# A helical minibinder against a Methanocella DUF3795 protein

We began with a 77-residue minibinder lying against a DUF3795 domain-containing protein from Methanocella.

Target: MPDRALVGRCGMYCGSCPIYRAPRDKDEKKIFDISFRTRCTIDMIKCDGCGTADRFALSKSCIFRRCSRGRGLEHCSLCNEFPCDTLLGLYEDDMRSGGEARANAEHIREVGVDKWMEEADARWRCKQCGAQIALDMKTCPACKAGVRPGK

Starting design: SEEELRREAGALLARFIEEILNQRDEQPYLPPAEVLRRLAEIIRQMEEAYAKYRDKRLLFHTNQLKVAADDYEAENQ

In silico complex, binder last:
């Protein structure tokens, strides 16, 4: 069963996140590339999901996590003000995959988080071997087949 | 410009987390009061840019910096 901790409060899916996957796939080149791009050290390139205490360093302070917790909500998709102006700012930011996050949050509102999690888990897998893949991968980490992540 | 301020805020947040919250030993070390003063100034500039340009991306990044500043202040009391 997919882990509910991988459902980002803003709609990001942590299971497809390169920072979540790269250590699990032992992809040293990807870890180095991310550390260079983010100016974080190699040992900081790790994340166990939005719903955990062990998140990526640059995601530790998150307005969506703080706001939703303060309102007693598990996800921003459950908020009566969805999508608020702060969420719209994220969704318009191409550098943070905002369009993907918006589509996820809207779909969660339509079908519920449990159904969406089943769909997301199936969607983010290599079609040849079933290994988990991240949104930026071009080849499967297990079988090396070419992949079109999320397709 | 707003694009320039957004990039500066992202870079400062990355340095803030990498060098200060994660306790790196490299120089220069900044006292907590100076870190908070610098964050407050950037936040003020971003709020002014948002009021002028009404770009919600600025609002998002401003709110992220405010949470980071609150967390930093709480950890360095």
């Amino acid at each position: 069963m997919p882990d509910r901790a991988l459902v980002g409060r803003c709609g990001m899916y942590c299971g497809s996140c390169p920072i979540y996957r790269a250590p699990r796939d032992k992809d040293e080149k990807k870890i180095f590339d991310i550390s260079f791009r983010t100016r974080c050290t190699i040992d900081m390139i790790k994340c166990d999901g939005c719903g955990t205490a062990d998140r990526f360093a640059l995601s530790k302070s998150c307005i969506f996590r703080r706001c939703s917790r303060g309102r007693g909500l598990e996800h921003c998709s459950l908020c009566n003000e969805f999508p608020c102006d702060t969420l719209l700012g994220l969704y318009e930011d191409d550098m943070r995959s905002g369009g993907e996050a918006r589509a996820n949050a809207e779909h969660i509102r339509e079908v519920g988080v449990d159904k969406w999690m089943e769909e997301a888990d199936a969607r983010w897998r290599c079609k040849q071997c079933g290994a988990q893949i991240a949104l930026d991968m071009k080849t499967c980490p297990a079988c090396k087949a070419g992949v079109r992540p999320g397709k | 410009s707003e694009e320039e301020l957004r990039r500066e805020a992202g870079a400062l947040l990355a340095r803030f987390i990498e060098e200060i919250l994660n306790q790196r030993d490299e120089q220069p070390y900044l006292p907590p009061a100076e870190v908070l003063r610098r964050l407050a100034e950037i936040i003020r500039q971003m709020e002014e840019a948002y009021a002028k340009y009404r770009d919600k991306r600025l609002l998002f990044h401003t709110n992220q910096l405010k949470v980071a500043a609150d967390d930093y202040e709480a950890e360095n009391q």

Helix 3 made most of the contact. Binder F60 rested among target F64, T86, G89, L90 and R96, while binder N63, Q64 and V67 gathered around target I63. From helix 1, I17 reached target L58. Every structure and every change in binding here was computed, not measured. Each trial altered the best design so far, which I will call the template.

## Helix 2 and the face of helix 3

Trial 1 was E48->A in helix 2, where the glutamate had no steady target contact. Binding-wise, the variant was predicted to be unchanged. Alanine made no steady contact either, so there was probably little to lose.

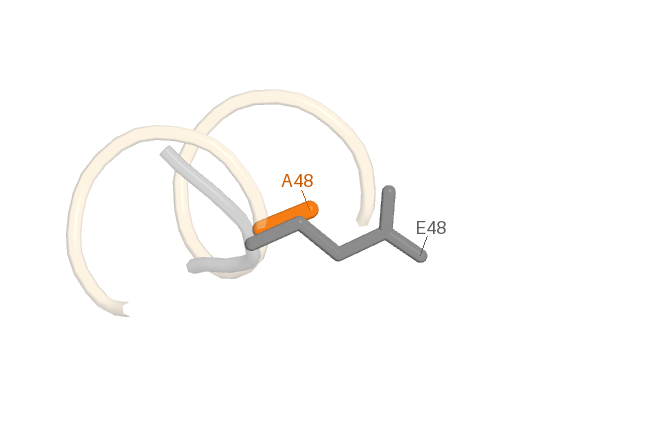
E48->A, with no target residue near enough to draw; close-ups show old side chains in gray, new ones in orange and target residues in blue. In every panel, a dashed line is a polar contact in that particular model; a bond that most other predictions lack is treated as absent in the text.

Trial 2, D71->I, replaced a helix 3 aspartate that hydrogen-bonded to target S61. Where it was made, predicted affinity was preserved. Isoleucine leaned on target K60, with which binder E75 now formed a salt bridge, and binder F60 reached target I63. These contacts may have offset the lost hydrogen bond.

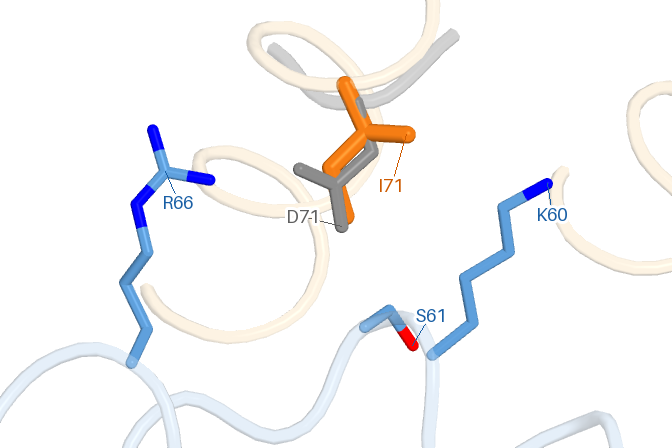
D71->I with target K60, S61 and R66.

In trial 3, N63->S shortened a helix 3 residue that touched target I63 and hydrogen-bonded to target T86. The model returned unaltered binding. Serine kept the packing without the hydrogen bond, suggesting that the bond was dispensable.

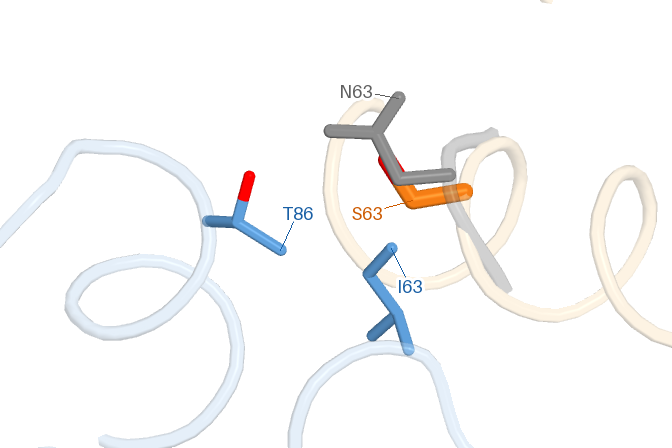
N63->S with target I63 and T86.

## The edges of the interface

Trial 4 was E18->W in helix 1, where glutamate grazed target R39. The modelled complex seemed just as tightly bound. Tryptophan only brushed target L58 and S61, apparently finding little use for its large ring.

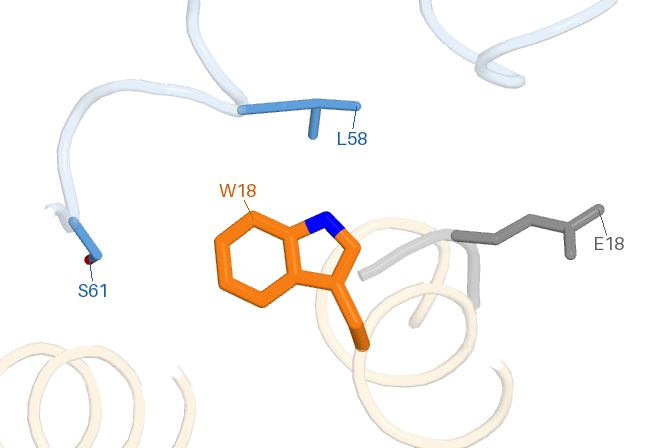
E18->W with target L58 and S61, the old binder overlaid on the new pose.

Trial 5, K56->L, changed a lysine at the start of helix 3 that lay against target D85 and L88. In binding terms, the prediction was unchanged. Leucine kept both contacts, so its hydrocarbon could presumably stand in for the lysine's.

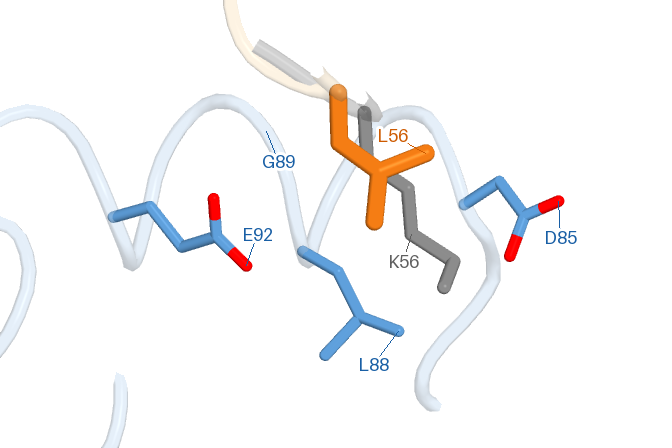
K56->L with target D85, L88, G89 and E92.

Trial 6, K56->E, put an acid in place of that same lysine beside target D85 and L88. Predicted affinity fell steeply, and the model could no longer place the binder reliably. Since neutral leucine was tolerated, the likely trouble was added negative charge near target D85 and E92.

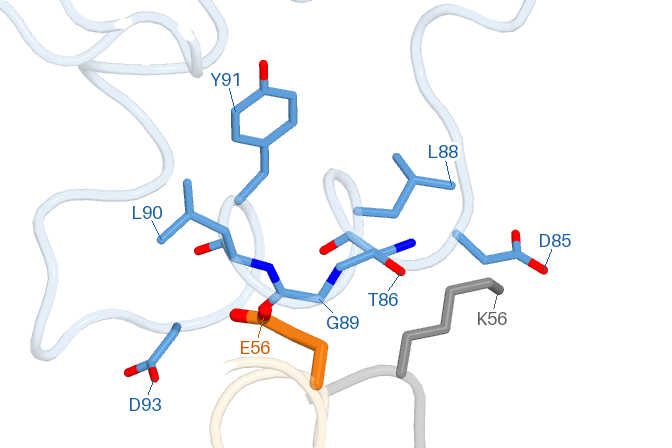
K56->E overlaid on the earlier pose, with target residues including D85, L88 and D93.

Trial 7 was A69->F, at a helix 3 position with no steady target contact. The model reported improved binding, and this variant became the template. Phenylalanine made no steady contact either. Elsewhere, binder A14 and I17 met target R39, binder V67 met target C62, and binder H61 lost its hydrogen bond to target D93. Perhaps the ring altered how the helices sat together, but its own contacts did not explain the gain.

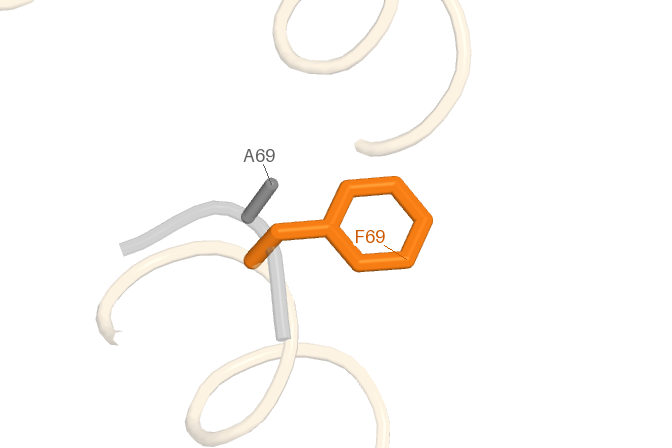
A69->F, with no target residue near enough to draw.

## Helix 1, beside target R39 and L58

With F69 in place, trial 8 tested L21->F. The leucine had only skimmed target M44, A57 and L58. The modelled complex seemed more loosely bound. Phenylalanine settled against target L58, but binder I17 lost target R39, so the ring may have disturbed the fit nearby.

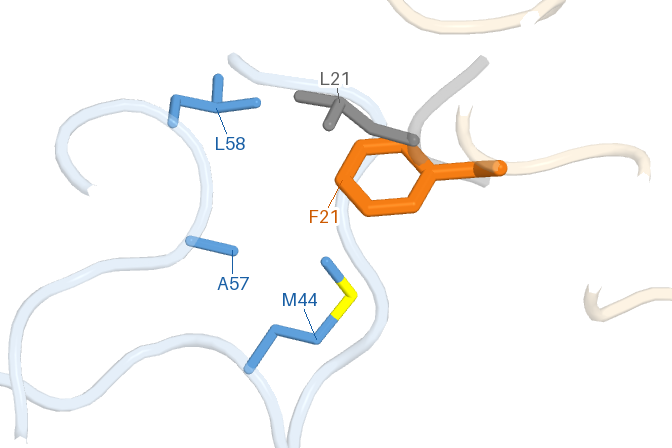
L21->F with target M44, A57 and L58.

Trial 9 brought E18->W to the F69 template, where glutamate still grazed target R39. Binding-wise, this variant was predicted to be impaired. Tryptophan pressed against target L58 and the pose shifted: binder A14 lost target R39, and binder I17 lost both R39 and L58. A ring that was harmless when barely engaged in trial 4 seemed here to displace existing packing.

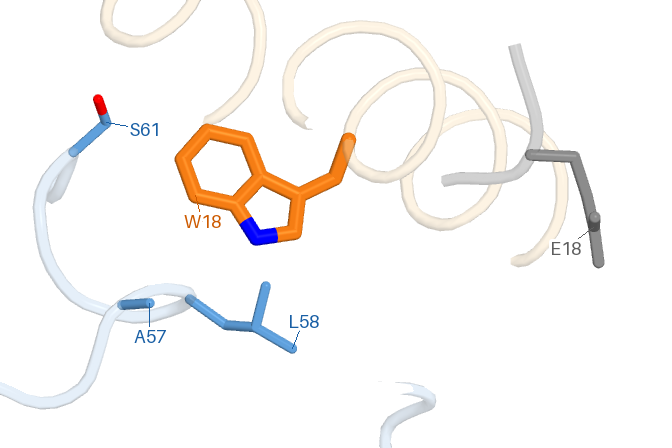
E18->W with target A57, L58 and S61, the old binder overlaid on the new pose.

Trial 10, I17->M, replaced an isoleucine nestled against target R39 and L58. Computed affinity slipped. Methionine kept only L58, and binder A14 also lost R39, although the hydrogen bond from binder H61 to target D93 returned. Branched isoleucine may have supported this arrangement better than flexible methionine.

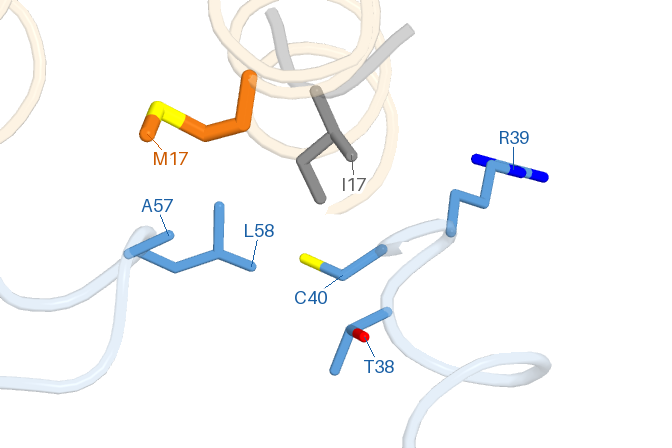
I17->M with target T38, R39, C40, A57 and L58.

Trial 11 was N22->D, where asparagine hydrogen-bonded to the backbone of target R39. The model gave improved binding, and this became the template, carrying both F69 and D22. Aspartate formed a salt bridge with R39. Binder L21 now lay against that arginine too, and binder R6 gained a salt bridge and a backbone hydrogen bond with target E92. Meanwhile, binder A14 and I17 lost R39, and I17 lost target L58. Charge pairing, with little change in side-chain size, plausibly outweighed the lost packing.

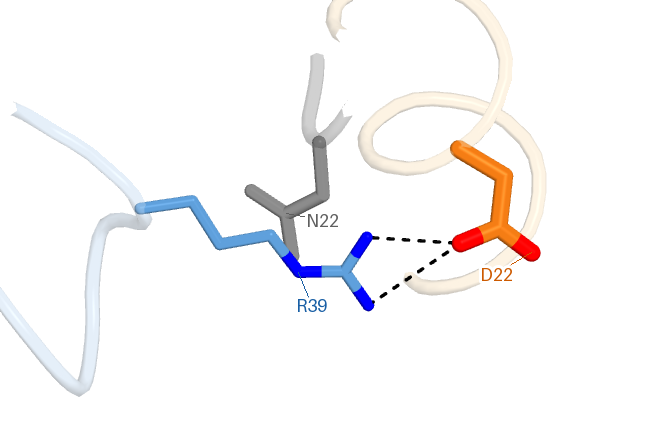
N22->D with target R39, the old binder overlaid on the new pose.

## The hydrophobic center and its flanks

Trial 12, F60->Y, added a hydroxyl to the helix 3 ring surrounded by target I63, F64, T86, G89 and L90. The predicted complex seemed just as tightly bound. Tyrosine kept all those neighbors, suggesting that the ring was what mattered. Binder Q64 gained target C62, while binder R6 lost its hydrogen bond to target E92 and binder R24 its packing against target R39.

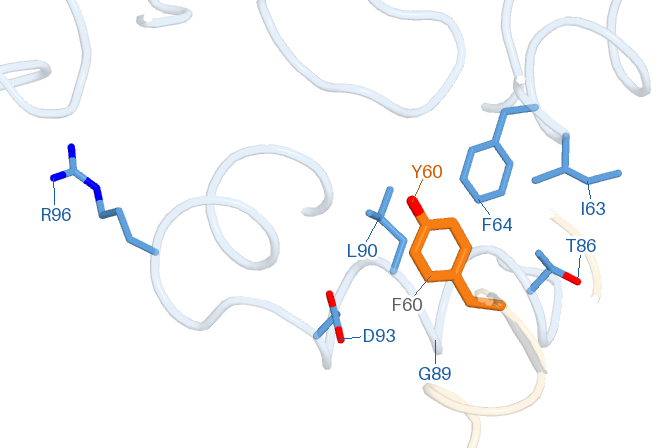
F60->Y with target residues including I63, F64, T86, G89 and L90.

Trial 13 was A68->Q in helix 3, where alanine lightly touched target S61. As for binding, the variant was predicted to be unchanged. Glutamine made fuller contact with S61, but that small, polar partner probably had little to offer.

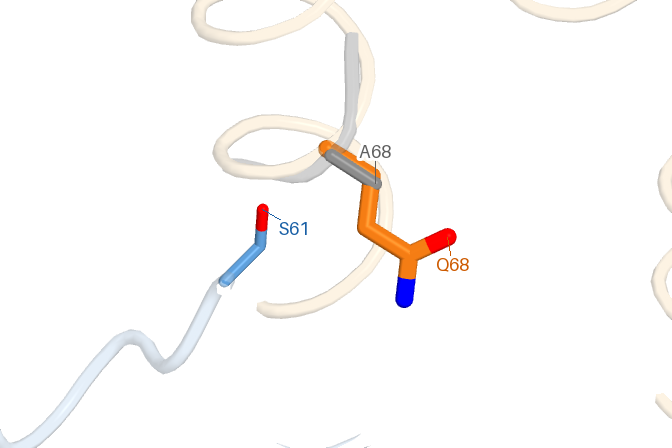
A68->Q with target S61.

Trial 14, L21->E, replaced the helix 1 leucine now resting on target R39. Modelled affinity was preserved. Glutamate kept the packing and added a salt bridge, but binder R24 lost its packing and backbone hydrogen bond with R39. The gain and losses may have canceled, particularly with binder D22 already pairing with that arginine.

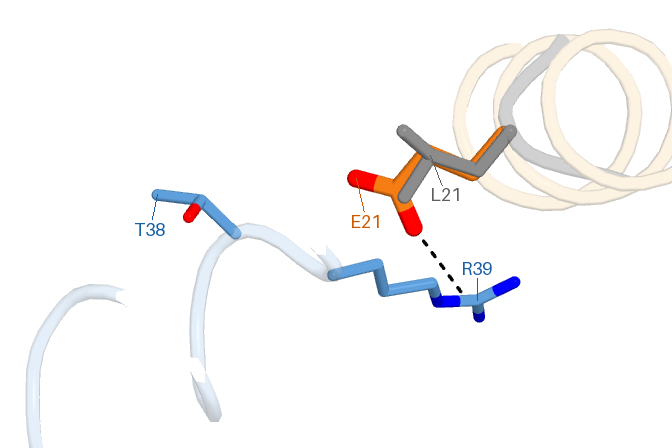
L21->E with target T38 and R39.

Trial 15, F60->K, removed the ring lying among target I63, F64, T86, G89 and L90. The model indicated severely impaired binding, with no trustworthy bound arrangement. Unlike tyrosine, lysine probably could not cover this largely nonpolar patch, and would have brought a charge into it.

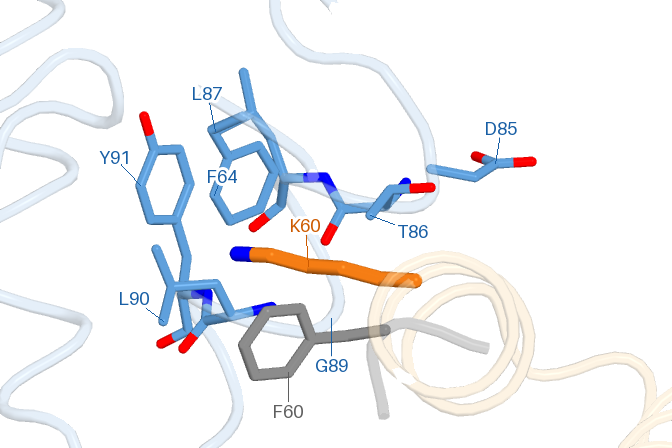
F60->K overlaid on the earlier pose, with target residues including F64, T86, G89 and L90.

Trial 16, A68->T, returned to the alanine grazing target S61. The computed complex seemed as tightly bound as before. Threonine likewise only brushed S61. Binder Q64 gained packing with target C62 and a hydrogen bond to the S61 backbone, while binder N63 lost target I63. As with glutamine, position 68 appeared to matter little.

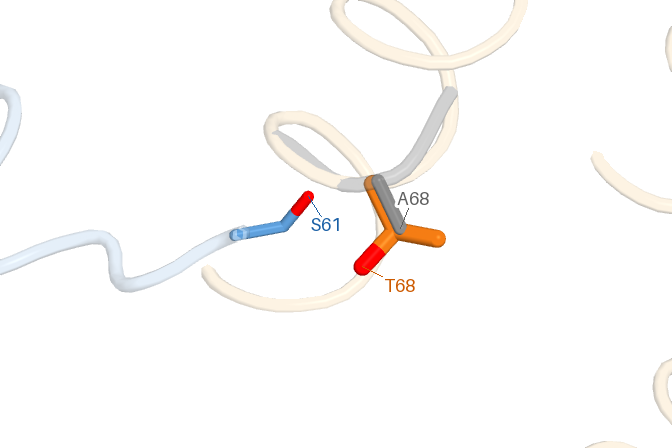
A68->T with target S61.

## The whole interface

The best design was the template from trial 11, carrying A69->F and N22->D. It was predicted to bind far better than the start, with a confidently modelled interface.

Final design: SEEELRREAGALLARFIEEILDQRDEQPYLPPAEVLRRLAEIIRQMEEAYAKYRDKRLLFHTNQLKVAFDDYEAENQ

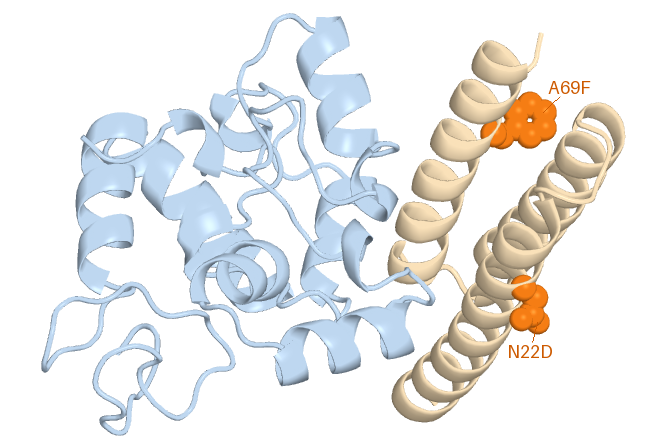
The final complex, with the target pale blue, the binder pale orange and the side chains that differ from the start as orange spheres.

So what did this target want? The predictions favored an aromatic ring at binder position 60, phenylalanine or tyrosine, against target I63, F64, T86, G89 and L90. Beside it, binder N63, Q64 and V67 covered target I63, though only N63 was varied, and serine served equally. Binder position 56 accepted lysine or leucine against target D85 and L88. Away from direct contact, phenylalanine was favored over alanine at binder position 69.

On helix 1, the predictions favored aspartate at position 22, facing target R39. Binder E18 and D25 also paired with that arginine in the final model, but another acid at 21 added no predicted benefit. Binder positions 48, 68 and 71 tolerated the replacements tried.

Above all, the predictions argued against lysine at binder position 60 and glutamate at 56. On the template carrying only A69->F, they also disfavored methionine at 17, tryptophan at 18 and phenylalanine at 21, each of which touched target L58 while other helix 1 contacts were lost.